# Side-chain swaps in an antibody designed against Ribonuclease Z

The target, Ribonuclease Z: MIFNKEESFILVSQEEISIENFLQNLENEYAKLKNDNLVIDLLGFSKLTPYNVISFLEIAKKYKKNGQSFVLVSNKVSYDDVPDEINLVPTIKEARDIVEMEEIERDLGL

The starting antibody Fv, numbered sequentially along each chain: VH: EVQLVESGGGLVQPGGSLRLSCAASGFTFSDYGMNWVRQAPGKGLEWVGFILSEADGGTTEYSTSVKGRFTISRDNSKNTLYLQMNSLRAEDTAVYYCARFRFRDGSDFWGQGTLVTVSS VL: DIQMTQSPSSLSASVGDRVTITCRASSSVYIVHWYQQKPGKAPKLLIYDASKLQSGVPSRFSGSGSGTDYTLTISSLQPEDFATYYCQQFSSPPLTFGQGTKLEIK

Predicted complex (target, then binder):
């Protein structure tokens, strides 16, 4: 997995891997990453299904419970098909905007 | 009005092949995922597999009981769903339903089914 | 594969009774649907996405639950409600059904 530290989050990607194995690797790193906001770059997957996105639901809930942002980035899945608990956006720029907005909301107690 | 009509069922010997069709009308077929679901006589429902809409990736998934033997395909220009069944076994005897779905909305419309009997 | 176990397998109840049918997943799921099937008919969707009522379904039907435990409730049983009821998880292929619950009206 590739980790790129940004000011407000860690950008996580991995090429030439199945979604299942990528998620497993991400779960294996949870102890190291749990106190960071994450942006998960899925743009490298040419095919992505709503079932692939839903497989991230449990880890996304863990980050939310721990007061951290968890945002998926892909333009291959309809927004209407994903759970409201999952932040799915089409670009890394939009993911950054979500992380920054959620940090403001947490700072305000909202 | 929404309609789904299965056809192609019948009697087939073990090890044989059969192709089922599901003709769709009254809705935009290409916007929907499609399920195949079967029900053996006197038994419960068993999910056979699906094919997703192109917007949702267009991929297929299968139950473990049919994977490698059955193939789901669709022709959006003909509004038709297909199930190719190979290497048929007695336990494949069932009524086969097609059903449309949008991902989170469940299977909101079903055909009336077609009977497949696998027997010597 | 995620197994869906329904309880009870069958029950008998009177018109006007409140009936609850449960469905347990072998691991956590997100999307669960409920279907009604009458003899000789195709299944009919009642509840989708755990708790949302399908169009044309009477409001006496409701669904609830999350994670591994889901319920279908009929608040005041009617004679036309005798049927077999199935849950289905829709979160992770294979999209497994419960084994069914046969509801008989006394």

None of these antibodies has been made or assayed, so every structure and binding effect is a prediction.

## Round 1: VH A55F

VH A55, in CDR-H2, only grazes target K76. With phenylalanine in its place, the antibody is predicted to bind worse. The variant has no reliable modelled pose, so contacts cannot explain the loss, though the ring may be too large for this spot. The starting design remains the parent sequence.

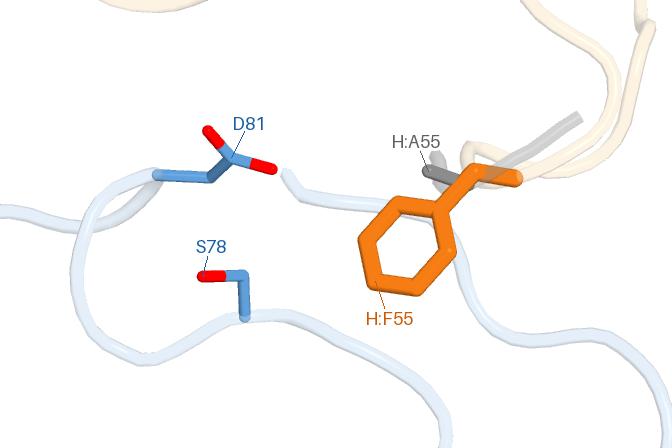
VH A55F near target S78 and D81, with the old side chain in gray, the new one in orange and the target's residues in blue. Here and below, any dashes link polar atoms that lie close in one sampled model; the discussion ignores those that don't recur across predictions.

## Round 2: VH F101W

VH F101, in CDR-H3, makes faint contact with target Y51. Predicted affinity decreases sharply with tryptophan, and the swap is dropped. The new ring cannot be placed with confidence. One possibility is that a side chain can touch the target lightly and still have little room to grow.

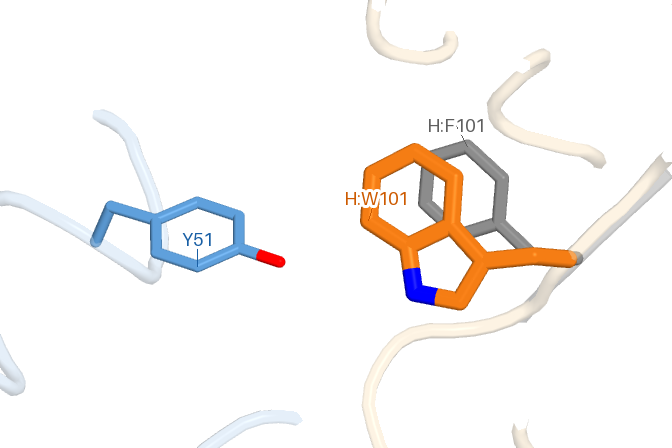
VH F101W beside target Y51.

## Round 3: VL P93I

VL P93, in CDR-L3, rests against target Y51. Isoleucine is predicted to weaken binding greatly, so proline stays. No dependable structure emerges, but proline restrains the backbone and stacks well on aromatic rings, and isoleucine may give up both advantages.

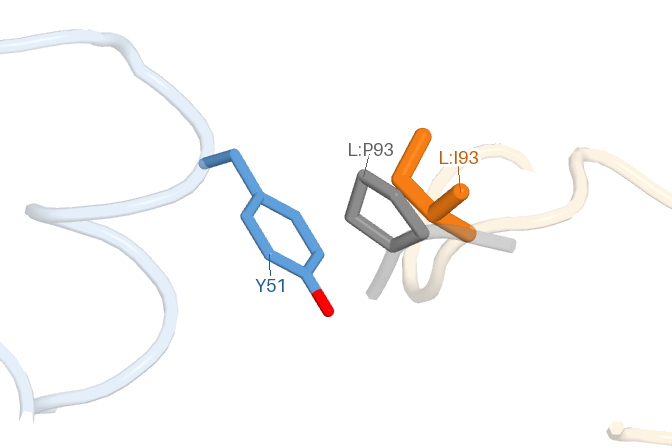
VL P93I next to target Y51.

## Round 4: VH D56Y

VH D56, in CDR-H2, touches target P50 and holds its negative charge close to that of target D81. With tyrosine, computed binding goes up by a large margin, and this variant becomes the parent sequence.

The ring lies against target P50, V77 and D81, and the tyrosine forms hydrogen bonds to D81 and the backbone of S78. The gain probably comes from replacing charge repulsion with packing and polar contacts.

The wider interface shifts too. VH R104 gains packing against target V82 and a salt bridge with D84, and VL I31 meets target P83. Meanwhile VH L52 loses contact with target Y51, as does VH F103 with target I54.

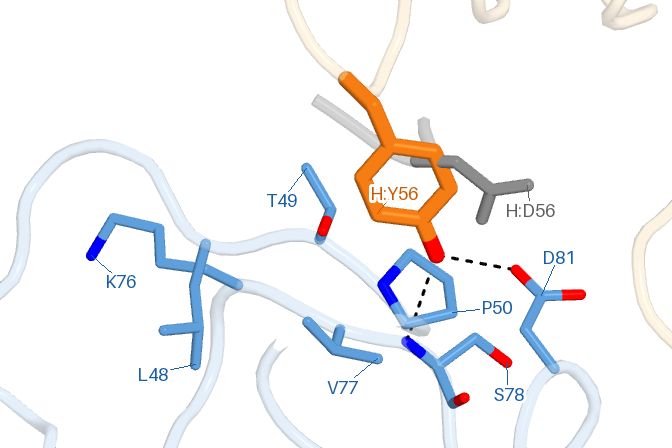
VH D56Y among target P50, V77, S78 and D81.

## Round 5: VH R104Q

VH R104, in CDR-H3, lies along target D81 and V82, hydrogen-bonds to the V82 backbone and pairs with the charge of D84. Glutamine leaves predicted affinity about the same and is not adopted. It keeps the packing and backbone bond at target V82 without the salt bridge, which suggests that the charge pair adds little net benefit.

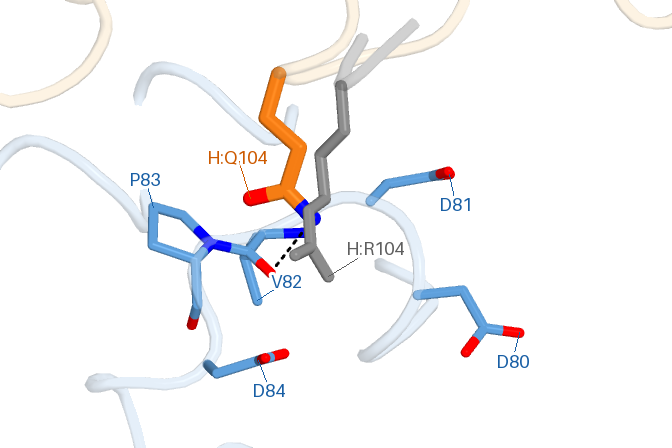
VH R104Q alongside target D81, V82 and D84.

## Round 6: VH F103R

VH F103, in CDR-H3, sits against target P50, Y51 and D81. Arginine is predicted to destabilize the complex severely, and the parent sequence stands. The pose is uncertain, but burying a charge against the target's proline and tyrosine rings plausibly costs more than any attraction to its D81 repays.

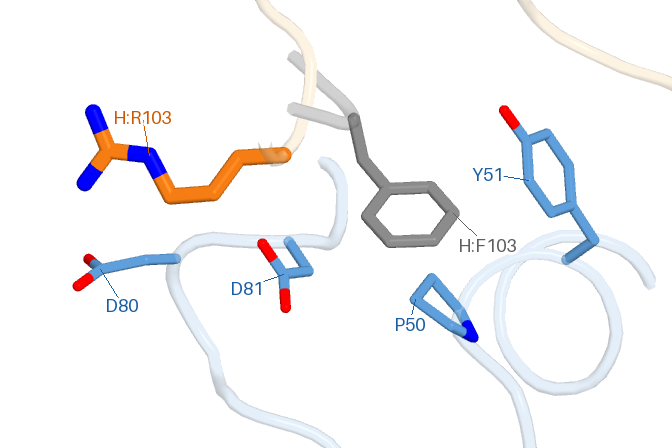
VH F103R with target P50, Y51, D80 and D81.

## Round 7: VH Y56I, VH R104K and VL Y30L

VH Y56 packs against target P50, V77 and D81 and hydrogen-bonds to S78 and D81. VH R104 engages target D81, V82 and D84. VL Y30, in CDR-L1, touches target L57 and K61 and hydrogen-bonds to E58.

The combined variant is predicted to bind far worse and is discarded. It yields no trustworthy pose, and the loss cannot be assigned to one swap. Isoleucine and leucine side chains cannot form the hydrogen bonds of a tyrosine, which may contribute.

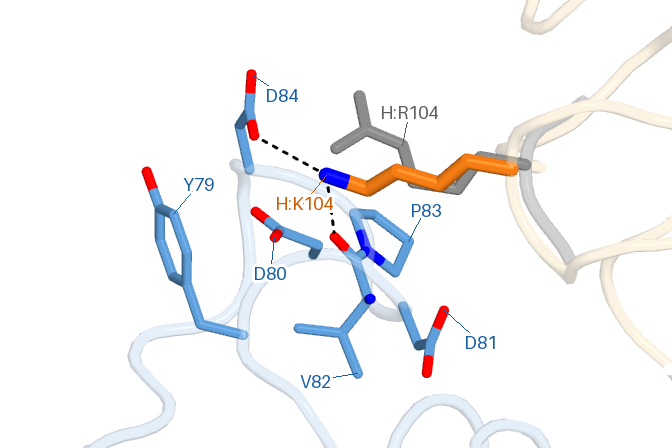
VH R104K near target D81, V82, P83 and D84.

## Round 8: VH G33E

VH G33, in CDR-H1, has no persistent contact with the target. Predicted affinity increases with glutamate, and the swap enters the parent sequence. The new side chain makes no lasting contact either, so the interface does not explain the gain. An indirect effect on the shape of the antibody's loops is conceivable.

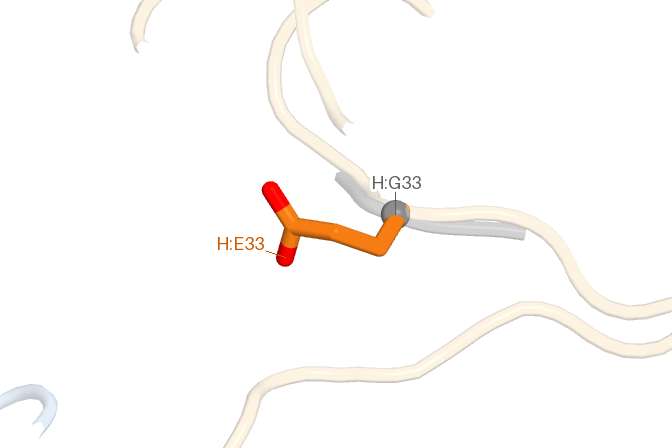
VH G33E, with no target residue near enough to be drawn.

## Round 9: VH Y56I, VL I31E and VL S91G

VH Y56 covers target P50 and V77 and hydrogen-bonds to S78 and D81. VL I31, in CDR-L1, leans on target P83, while VL S91, in CDR-L3, brushes target Y51 and I54.

Computed binding goes down steeply, and none of the swaps is kept. Their effects cannot be separated, and the structure is too uncertain to read. Losing the tyrosine's contacts, putting a charge beside target P83 and loosening CDR-L3 with glycine are all possible causes.

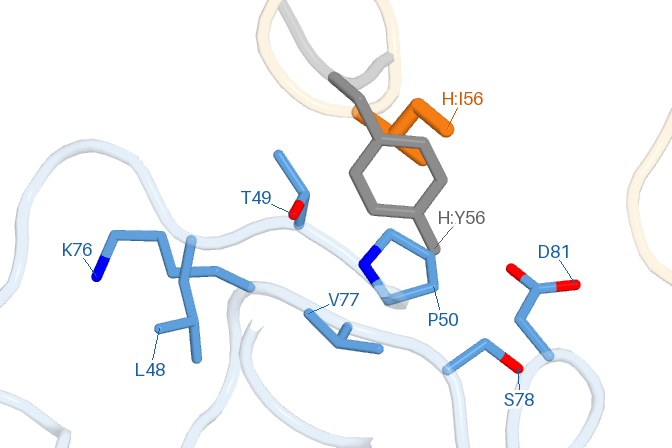
VH Y56I near target P50, V77, S78 and D81.

## Round 10: VH R104Y

VH R104 still contacts target D81 and V82, with a hydrogen bond to the V82 backbone and a salt bridge to D84. Tyrosine is predicted to weaken binding substantially, so the parent sequence is unchanged.

The ring touches only target P83, and VL I31 loses its own contact with that proline. Since glutamine is tolerated without the salt bridge, the likelier problem is a bulky, rigid ring that cannot settle against target V82.

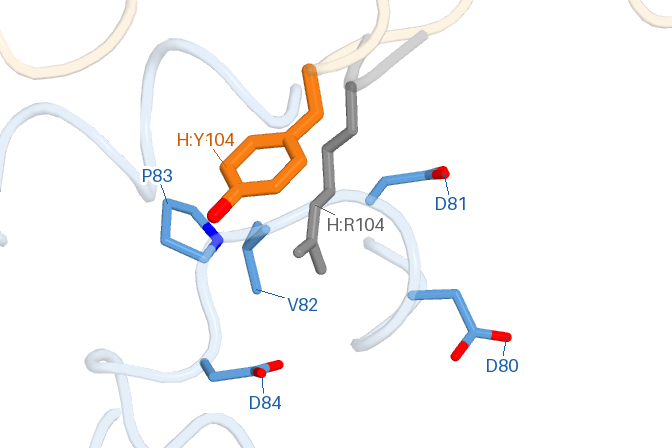
VH R104Y beside the target stretch from D80 to D84.

## Round 11: VL L95I

VL L95, in CDR-L3, packs against target Y51. Its isomer isoleucine is predicted to destabilize the complex and is not retained. The new residue still meets target Y51, so the contacts do not account for the difference. A subtly poorer fit may be responsible.

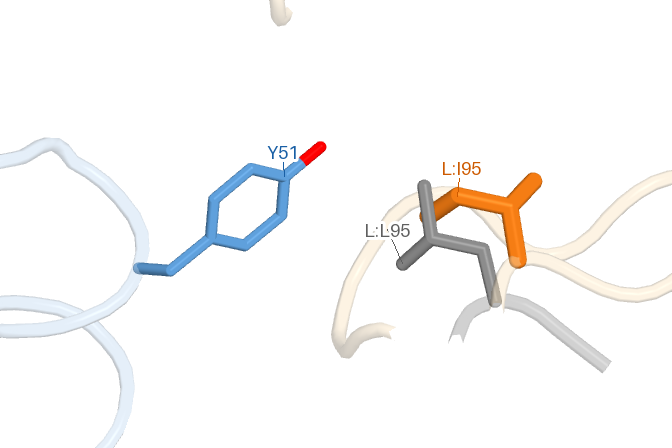
VL L95I and target Y51.

## Round 12: VL Y30K

VL Y30 lies against target L57 and K61 and hydrogen-bonds to E58. With lysine, the antibody is predicted to bind about as well as before, and the parent sequence keeps tyrosine.

Lysine runs along target L57, P83 and E85 and forms a salt bridge with E85, while VL S28 picks up a hydrogen bond to target E58. The new interactions appear to compensate for the old ones.

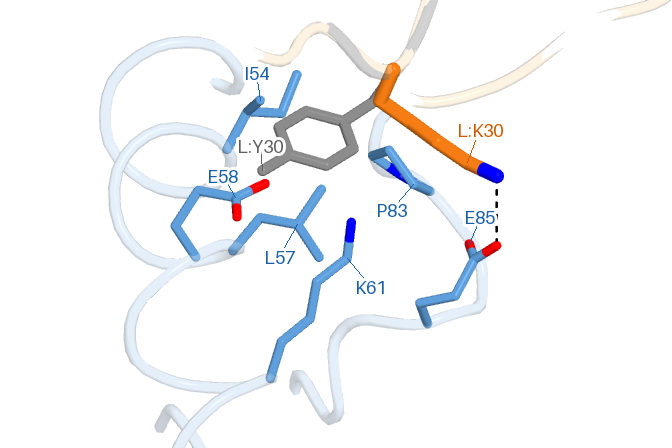
VL Y30K among target L57, E58, K61, P83 and E85.

## Round 13: VL S92M

VL S92, in CDR-L3, only just reaches target Y51. Computed binding holds roughly steady with methionine, and the swap is left out. The contact with target Y51 remains marginal, suggesting that the added hydrophobic surface goes unused.

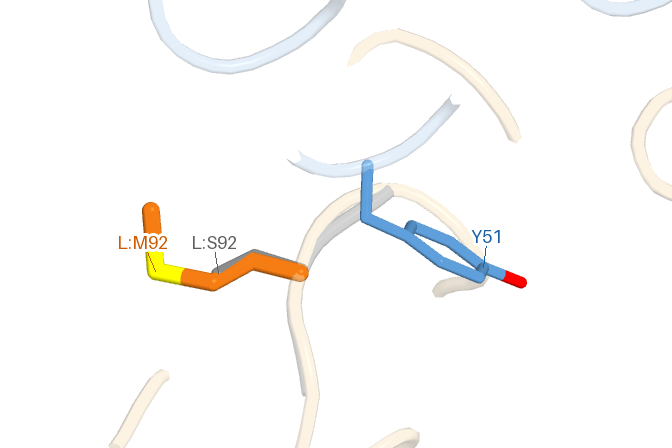
VL S92M near target Y51.

## Round 14: VH F103M, VH R104I and VL F90A

VH F103 touches target P50, Y51 and D81, and VH R104 holds target D81, V82 and D84. VL F90, in CDR-L3, skims target Y51. Together the swaps are predicted to strengthen binding, and all three pass into the parent sequence.

VH M103 fits against target P50, Y51, I54 and V82. VH I104 covers target D81, V82 and P83, without arginine's hydrogen bond or salt bridge. VL A90 stays at the fringe of target Y51. VH E33 now packs against that tyrosine and hydrogen-bonds to it, and VH L52 regains contact with it. VH T59 parts from target T49, and VL I31 from target P83.

Aliphatic side chains may follow this nonpolar surface more closely, and removing two phenyl rings may let the antibody close around target Y51. No single swap can be given the credit.

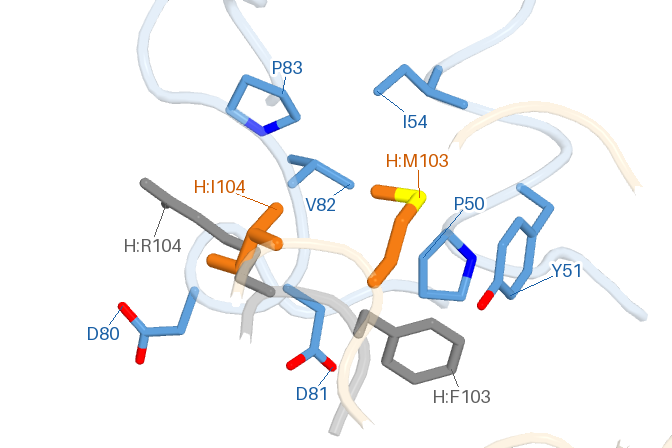
VH F103M and VH R104I with target P50, Y51, I54, D81, V82 and P83.

## Round 15: VL L95V

VL L95 again starts in contact with target Y51. Predicted affinity is essentially unchanged with valine, and leucine is retained. The shorter side chain has no consistent contact with the target, so this packing seems dispensable in the current parent sequence. Isoleucine's penalty arose in a different background, which limits comparison of the two swaps.

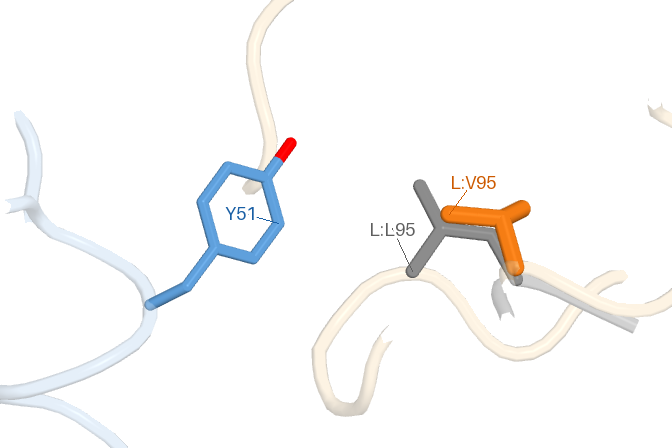
VL L95V shown with target Y51.

## The final design and what the target favors

The best design comes from round 14 and is predicted to bind far better than the start. It carries VH G33E, D56Y, F103M and R104I, together with VL F90A.

Its sequence: VH: EVQLVESGGGLVQPGGSLRLSCAASGFTFSDYEMNWVRQAPGKGLEWVGFILSEAYGGTTEYSTSVKGRFTISRDNSKNTLYLQMNSLRAEDTAVYYCARFRMIDGSDFWGQGTLVTVSS VL: DIQMTQSPSSLSASVGDRVTITCRASSSVYIVHWYQQKPGKAPKLLIYDASKLQSGVPSRFSGSGSGTDYTLTISSLQPEDFATYYCQQASSPPLTFGQGTKLEIK

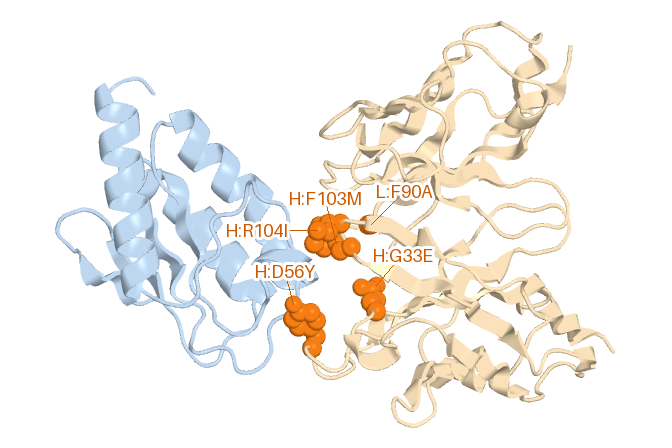
The whole final complex, with the target in pale blue, the antibody in pale orange and the side chains that differ from the start as orange spheres.

The predictions favor a close-fitting, mostly nonpolar enclosure for target Y51, built from VH F50, L52 and M103 and VL P93 and L95, with a hydrogen bond from VH E33. At VH 56 they favor tyrosine, which packs against target P50 and V77 and hydrogen-bonds to S78 and D81. VH R102, never varied, adds a salt bridge to target D81 and a hydrogen bond to the D80 backbone.

VH 103 is best kept hydrophobic, and VH 104 appears to need a fit against target V82 more than a positive charge. Methionine and isoleucine serve there in combination with VL A90. Along the target helix, VL S91 meets target I54, and VL 30 accepts tyrosine or lysine, each pairing contact at target L57 with a polar link to a nearby glutamate.

The predictions argue against an acid at VH 56, arginine at VH 103, phenylalanine at VH 55, tryptophan at VH 101, tyrosine at VH 104, and isoleucine at VL 93 or 95. Added aromatic bulk is favored only at VH 56, where the ring and its hydroxyl both find partners.